# A nanobody against an archaeal B box-type protein

A methionine on a target helix, with a leucine and a glutamate close by, gives this site a hydrophobic patch bordered by negative charge. The target is a B box-type domain-containing protein from a Thermoprotei archaeon, and the sequence shown may be one domain of it. All structures and outcomes here were computed, and none was measured.

Target sequence: MECEICGNSVKVVNVCKICGRVVCSYDFNKSKNICLACEMALCEICGTYLSIGYCKKCERLICEDCSVKVGAEYICRECMRYDHEKR

Starting nanobody: DVQLVESGGGLVQPGGSLRLSCAASGRISRRDYMGWFRQAPGKEREFVVAILRSVIRYDAVSLEGRFTISRDNAKNTVYLQINSLRPEDTAVYYCASKKRDDLLNARNEDYVAYWGQGTLVTVSS

Folding the sequences together gives this model.
Amino acid sequence: MECEICGNSVKVVNVCKICGRVVCSYDFNKSKNICLACEMALCEICGTYLSIGYCKKCERLICEDCSVKVGAEYICRECMRYDHEKR
Amino acid sequence: DVQLVESGGGLVQPGGSLRLSCAASGRISRRDYMGWFRQAPGKEREFVVAILRSVIRYDAVSLEGRFTISRDNAKNTVYLQINSLRPEDTAVYYCASKKRDDLLNARNEDYVAYWGQGTLVTVSS
Repeated sequence: MECEICGNSVKVVNVCKICGRVVCSYDFNKSKNICLACEMALCEICGTYLSIGYCKKCERLICEDCSVKVGAEYICRECMRYDHEKR
Repeated sequence: DVQLVESGGGLVQPGGSLRLSCAASGRISRRDYMGWFRQAPGKEREFVVAILRSVIRYDAVSLEGRFTISRDNAKNTVYLQINSLRPEDTAVYYCASKKRDDLLNARNEDYVAYWGQGTLVTVSS
């Protein structure tokens, strides 16, 4: 069976709980039970949901729940709190 | 243009520890992969470890227990802590960065955009 990320043959399979990819241990996070592709896409604030983009101010990867859309940009809730406090 | 400057190499006894640093001058985004390669005498350069945001991947699980990568985006610096050094860890260690990519190709040096000059780690009995 081939790893769906790197293509290497696998004897021990790991199944991503988010996307269902069958992957080798190198491409799997055992603590979160997710593959490398999903791990790289997780929100950096909550760590739970897949991101929708980067925060314009801090460049963290953020999900819909952790962001506010300001015009065409996303700003994370932490950066929005800083801007509010400056006023 | 980006320049990567490694430091922290040196001569160490087996079982010792070293902390390598790689400071970037110029523009490096946290969206950019940063990592380490090494080249032992007479061998091809090989991948060691990379970090992208908070996601880390080592070349092999055995390195994971002895090598620890961390990144300070405010200082534009990546660190490599190497513990329990062995003679086979003797190599020139190169800092590497590539633009806007993921860790899926981190092991392929053809995707590296910027290299440091290297810092020599010598483990001698």

Numbering runs sequentially along each chain, without an antibody numbering scheme. Every mutation was in the binder, and each design was compared with its parent sequence, the best one up to that point.

## Design 1: R53H+R57G

Predicted affinity for the R53H+R57G variant went down. In CDR2, R53 had formed a salt bridge with target E44, touched L61, and hydrogen-bonded to Y54 and the M40 backbone. R57 had paired with target E39, lain against Y26 and L36, and bonded to the Y26 backbone. The variant could not be placed reliably, perhaps because neither replacement offered a long, charged side chain.

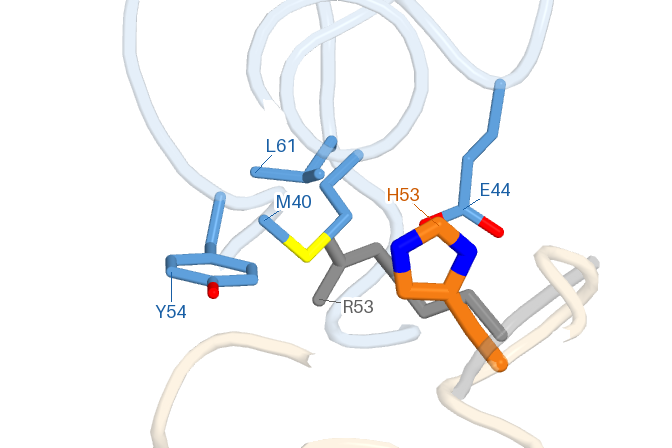
R53H near target M40, E44, Y54 and L61, with the old side chain gray, the new one orange and target residues blue. Only one of the repeated predictions is pictured each time, with dashes for its possible hydrogen bonds; a bond that most other predictions lack is treated as absent in the text.

## Design 2: R30K+D59L

In the R30K+D59L variant, the modelled interaction was weakened. R30 in CDR1 had made a salt bridge with target E44, while binder D59 in CDR2 only grazed target Y26. Lysine keeps the charge but lacks arginine's broad hydrogen-bonding group. With the new pose uncertain, either mutation could have been responsible.

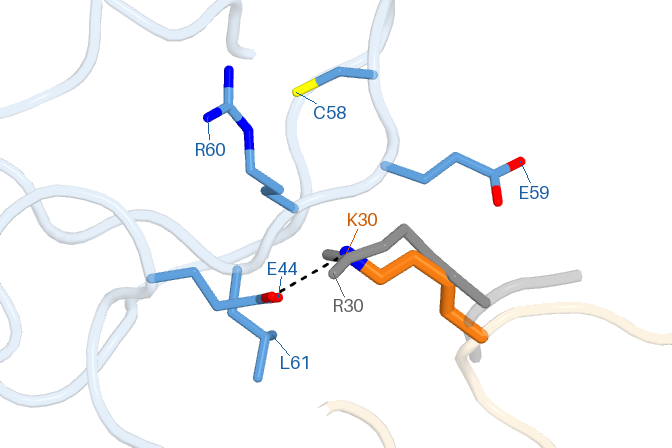
R30K near target E44, C58, E59, R60 and L61.

## Design 3: R31S+R53G

Introducing R31S+R53G sharply lowered predicted binding. R31 in CDR1 had rested against target Y54, and R53 had reached M40, E44, Y54 and L61. No dependable pose emerged, but such small replacements presumably left that surface uncovered.

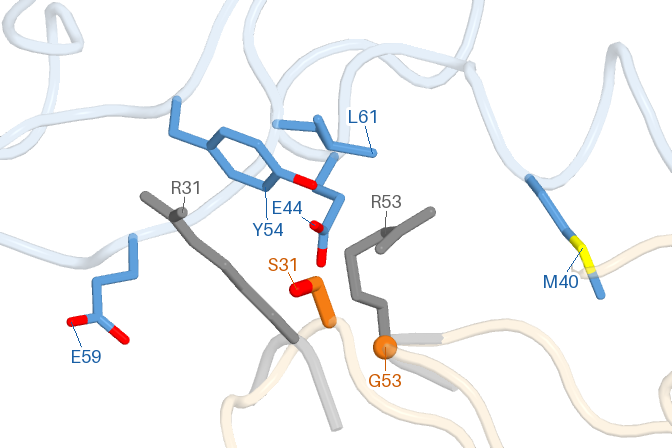
R53G and R31S near target M40, E44, Y54, E59 and L61.

## Design 4: R30I+R31Y

The R30I+R31Y variant was predicted to bind far less avidly than the parent sequence. The CDR1 arginines had contacted target E44 and Y54, respectively. The variant's placement was unresolved, though losing positive charge beside target E44 and E59 was a plausible cost.

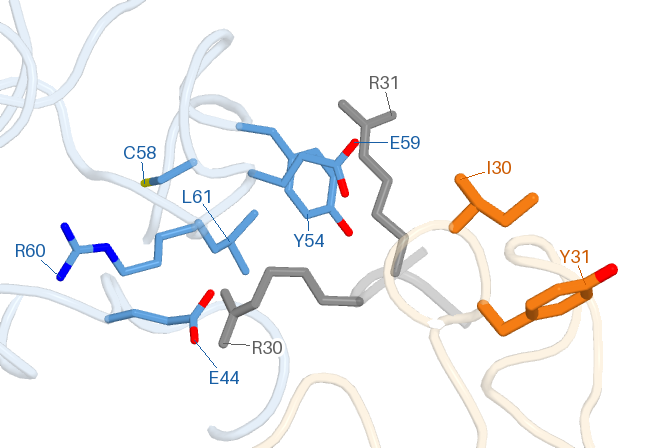
R30I and R31Y, laid onto the parent's pose, near target E44, Y54, C58, E59, R60 and L61.

## Design 5: R53H+L103F

In silico, R53H+L103F raised affinity greatly, and this variant became the parent sequence. H53 still touched target E44 but gave up arginine's salt bridge and other contacts, and binder V55 lost touch with target M40. In CDR3, F103 lay against target L36 and M40, as leucine had.

The larger ring may have covered this hydrophobic patch better, although neither mutation was tested alone. R53H had also appeared in design 1, so its partner evidently mattered.

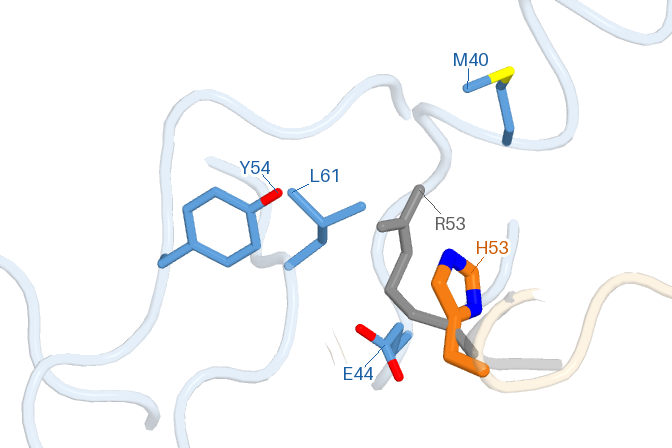
R53H near target M40, E44, Y54 and L61.

## Design 6: D102G+A113D

With D102G+A113D, the binder was predicted to bind about as before. Neither CDR3 position held a lasting target contact before or after mutation, which fitted the neutral result. The pair was not carried forward.

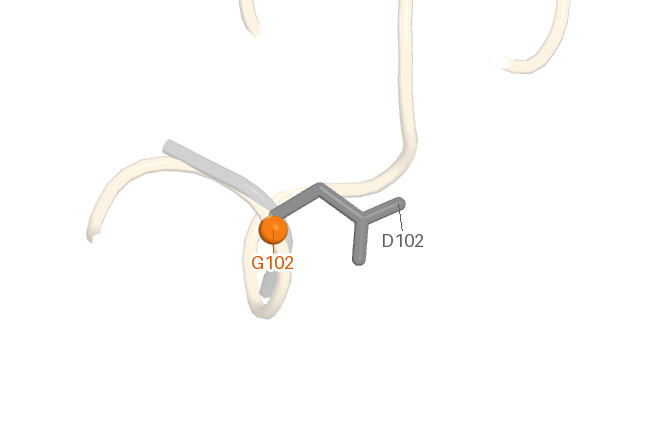
D102G, with no target residue near enough to draw.

## Design 7: L52M+K99S

Predicted affinity for the L52M+K99S variant fell steeply. Position 52 in CDR2 touched target M40 as either leucine or methionine, and position 99 in CDR3 made no stable contact in either form. The contacts did not explain the drop.

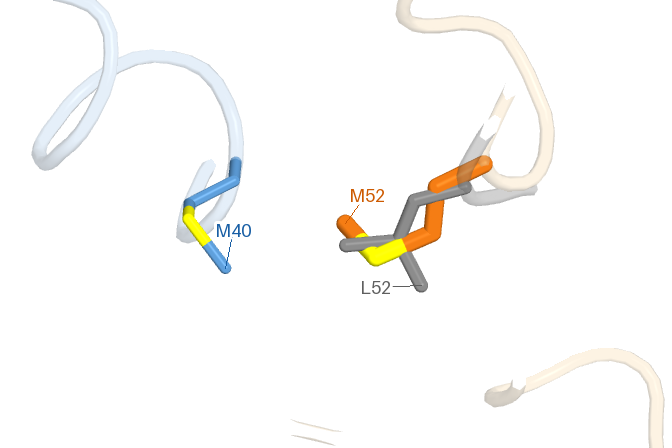
L52M beside target M40.

## Design 8: L52M+A113D

In the L52M+A113D variant, the computed interaction was greatly weakened. M52 again met target M40, and position 113 stayed out of contact. Because A113D had been tolerated in design 6, suspicion fell on L52M, shared with design 7. Branched leucine may have fitted this spot better than flexible methionine.

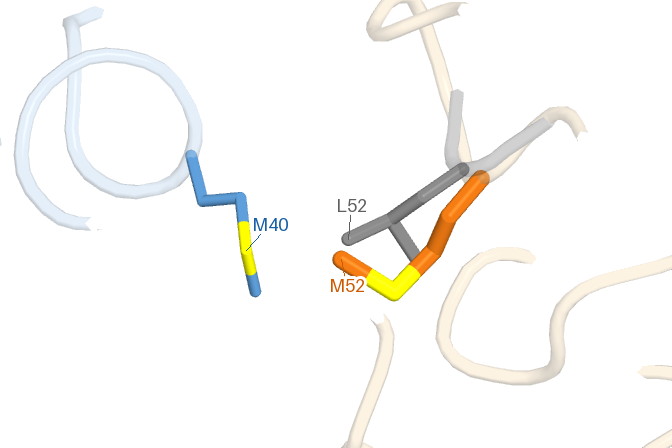
L52M next to target M40.

## Design 9: S29Y+L104S

Introducing S29Y+L104S cut predicted binding severely. S29 in CDR1 had only brushed target E59, whereas L104 in CDR3 had nestled among I5, L36, A37 and M40. Small, polar serine probably suited that hydrophobic surface poorly, but the pose was unreliable and the bulky tyrosine could also have contributed.

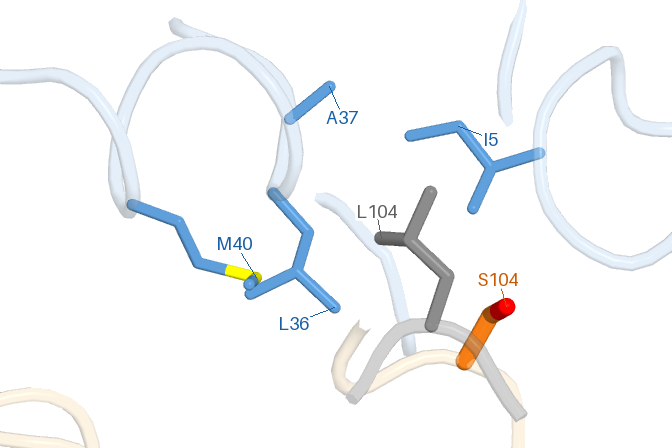
L104S near target I5, L36, A37 and M40.

## Design 10: L52A+H53Y

The L52A+H53Y variant was expected to bind much less avidly than the parent sequence. L52 had contacted target M40, and H53 had contacted E44. Shrinking one CDR2 side chain while enlarging its neighbor may have spoiled the loop's fit, though no trustworthy pose was available to show it.

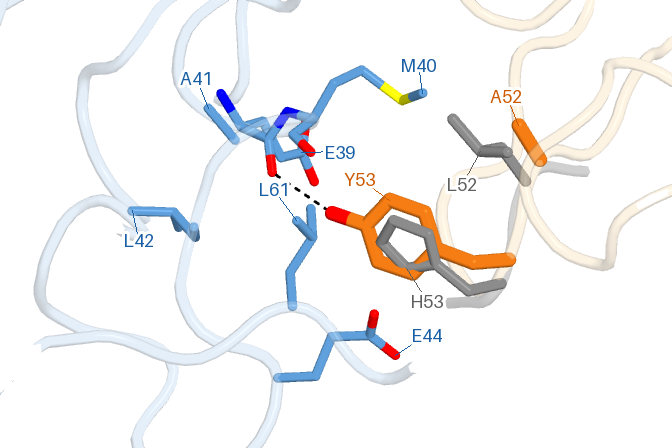
H53Y and L52A near target E39, M40, A41, L42, E44 and L61.

## Design 11: R31K+R57S

In silico, R31K+R57S lowered affinity markedly, leaving the binding geometry uncertain. R31 had leaned on target Y54, and R57 had engaged Y26, L36 and E39. Serine could supply neither arginine's reach nor its salt bridge to E39. This echoed design 1, although R57 was never mutated alone.

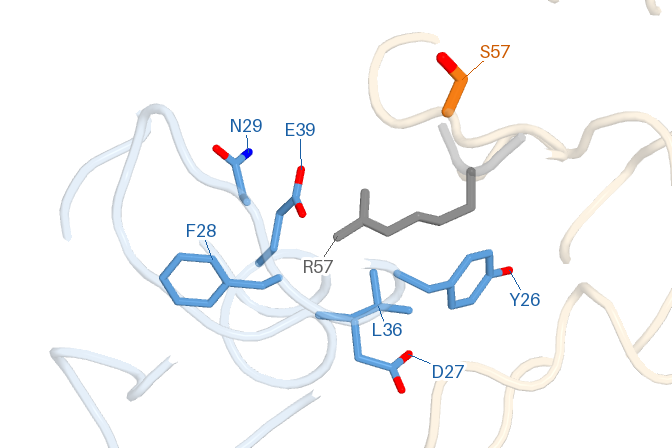
R57S, laid onto the parent's pose, near target Y26, D27, F28, N29, L36 and E39.

## Design 12: L52F+F103L

With L52F+F103L, the binder was predicted to bind far less readily, and it could not be positioned with confidence. Both original residues had touched target M40, and F103 had also covered L36. The swap preserved composition, suggesting that the location of the aromatic ring mattered more than overall hydrophobicity.

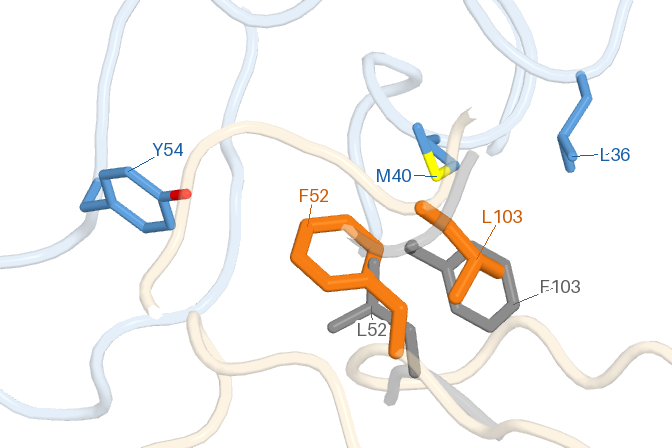
F103L and L52F near target L36, M40 and Y54.

## Design 13: Y33V+K98A

Predicted affinity for the Y33V+K98A variant went up, making it the new parent sequence. Neither position 33 in CDR1 nor position 98 in CDR3 contacted the target consistently, before or after. Elsewhere, binder R30 gained a hydrogen bond to the target E59 backbone, and H53 reached target L61. The smaller side chains may have helped indirectly by letting the loops settle.

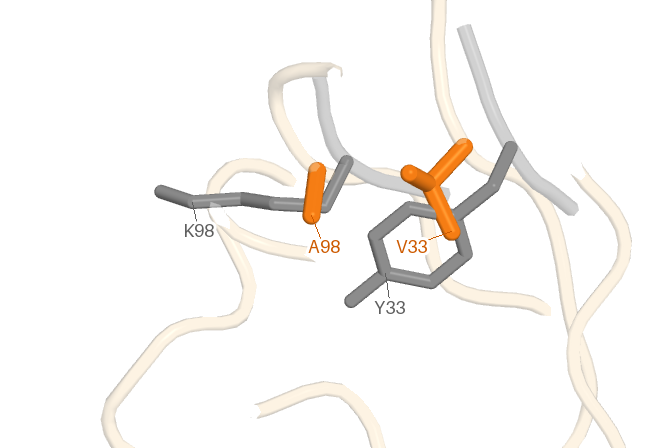
Y33V and K98A, with no target residue near enough to draw.

## Design 14: H53Y+R107V

In the H53Y+R107V variant, the modelled interaction was much weaker. Y53 still touched target E44 and L61 but lacked the hydrogen bond that H53 made to the M40 backbone in this parent. In CDR3, V107 lost arginine's contact with target Y26. Binder R57 also lost its salt bridge to E39, and F103 its contact with L36, suggesting a wider disturbance.

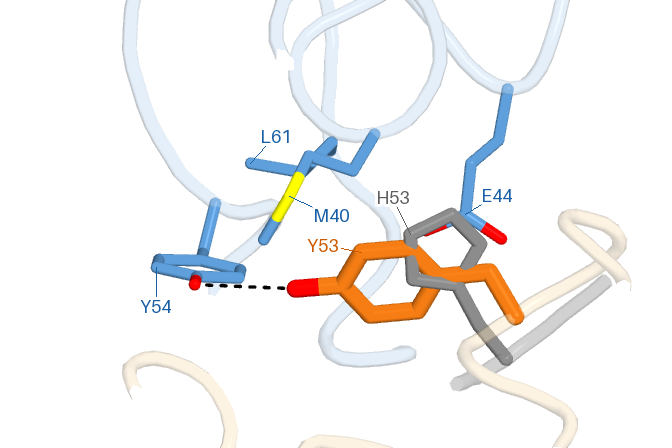
H53Y near target M40, E44, Y54 and L61.

## Design 15: R100L+L104V

Introducing R100L+L104V reduced predicted binding substantially. R100 in CDR3 had lain against target M40 and hydrogen-bonded to its backbone, while leucine, with no side-chain donor, merely skimmed M40 and Y54. The shorter V104 kept target I5 but lost L36, A37 and M40. Binder H53 lost its bond to the M40 backbone too, so the grip around the methionine apparently loosened from several sides.

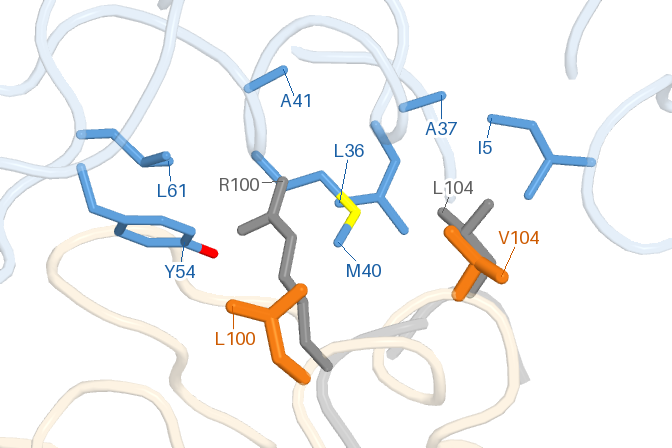
L104V and R100L near target I5, L36, A37, M40, A41, Y54 and L61.

## Design 16: R31L+Y58I

The R31L+Y58I variant was predicted to bind far less avidly than the parent sequence. R31 had contacted target Y54 and, in this parent, formed a salt bridge with E59 that leucine could not make. Y58 in CDR2 had scarcely reached target Y26. The lost charge was a plausible cause, but an uncertain pose left the question open.

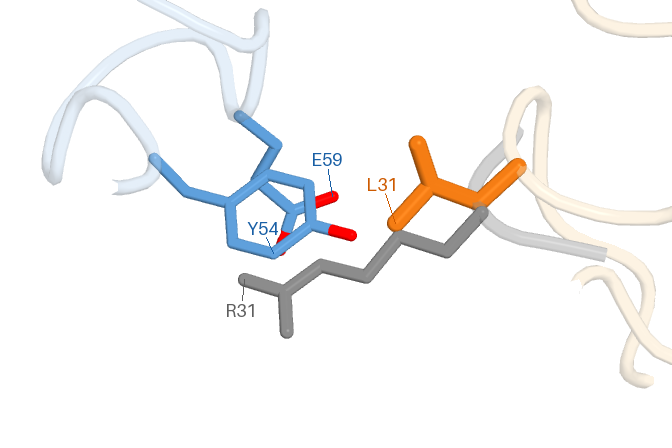
R31L near target Y54 and E59.

## What the target wants from a binder

The best design overall was design 13, carrying Y33V+R53H+K98A+L103F. It was predicted to bind far better than the start, with a confidently modelled interface.

Final nanobody: DVQLVESGGGLVQPGGSLRLSCAASGRISRRDVMGWFRQAPGKEREFVVAILHSVIRYDAVSLEGRFTISRDNAKNTVYLQINSLRPEDTAVYYCASAKRDDFLNARNEDYVAYWGQGTLVTVSS

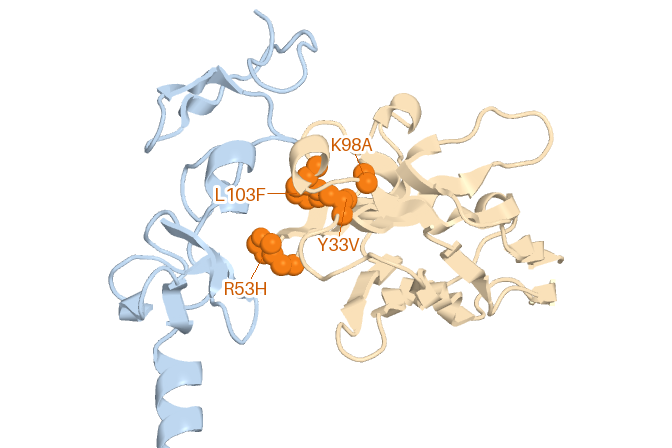
The final complex, with the target pale blue, the binder pale orange and side chains that differ from the start as orange spheres.

The predictions favored a close hydrophobic fit around target M40: leucine at binder position 52, phenylalanine at 103 reaching across to L36, and leucine at 104 extending to I5 and A37. Binder H53 and R100 supplied hydrogen bonds to the M40 backbone.

Around this core, they favored arginines facing acidic and aromatic target residues: R30 at E44, R31 at E59 and Y54, R57 at E39 and Y26, and R107 at Y26. Small residues at binder positions 33 and 98 were favored as a pair.

The predictions argued against replacing L52, shortening L104, putting tyrosine at 53 or exchanging those arginines, even for lysine. Because mutations always came in pairs, each single-position preference remained an inference.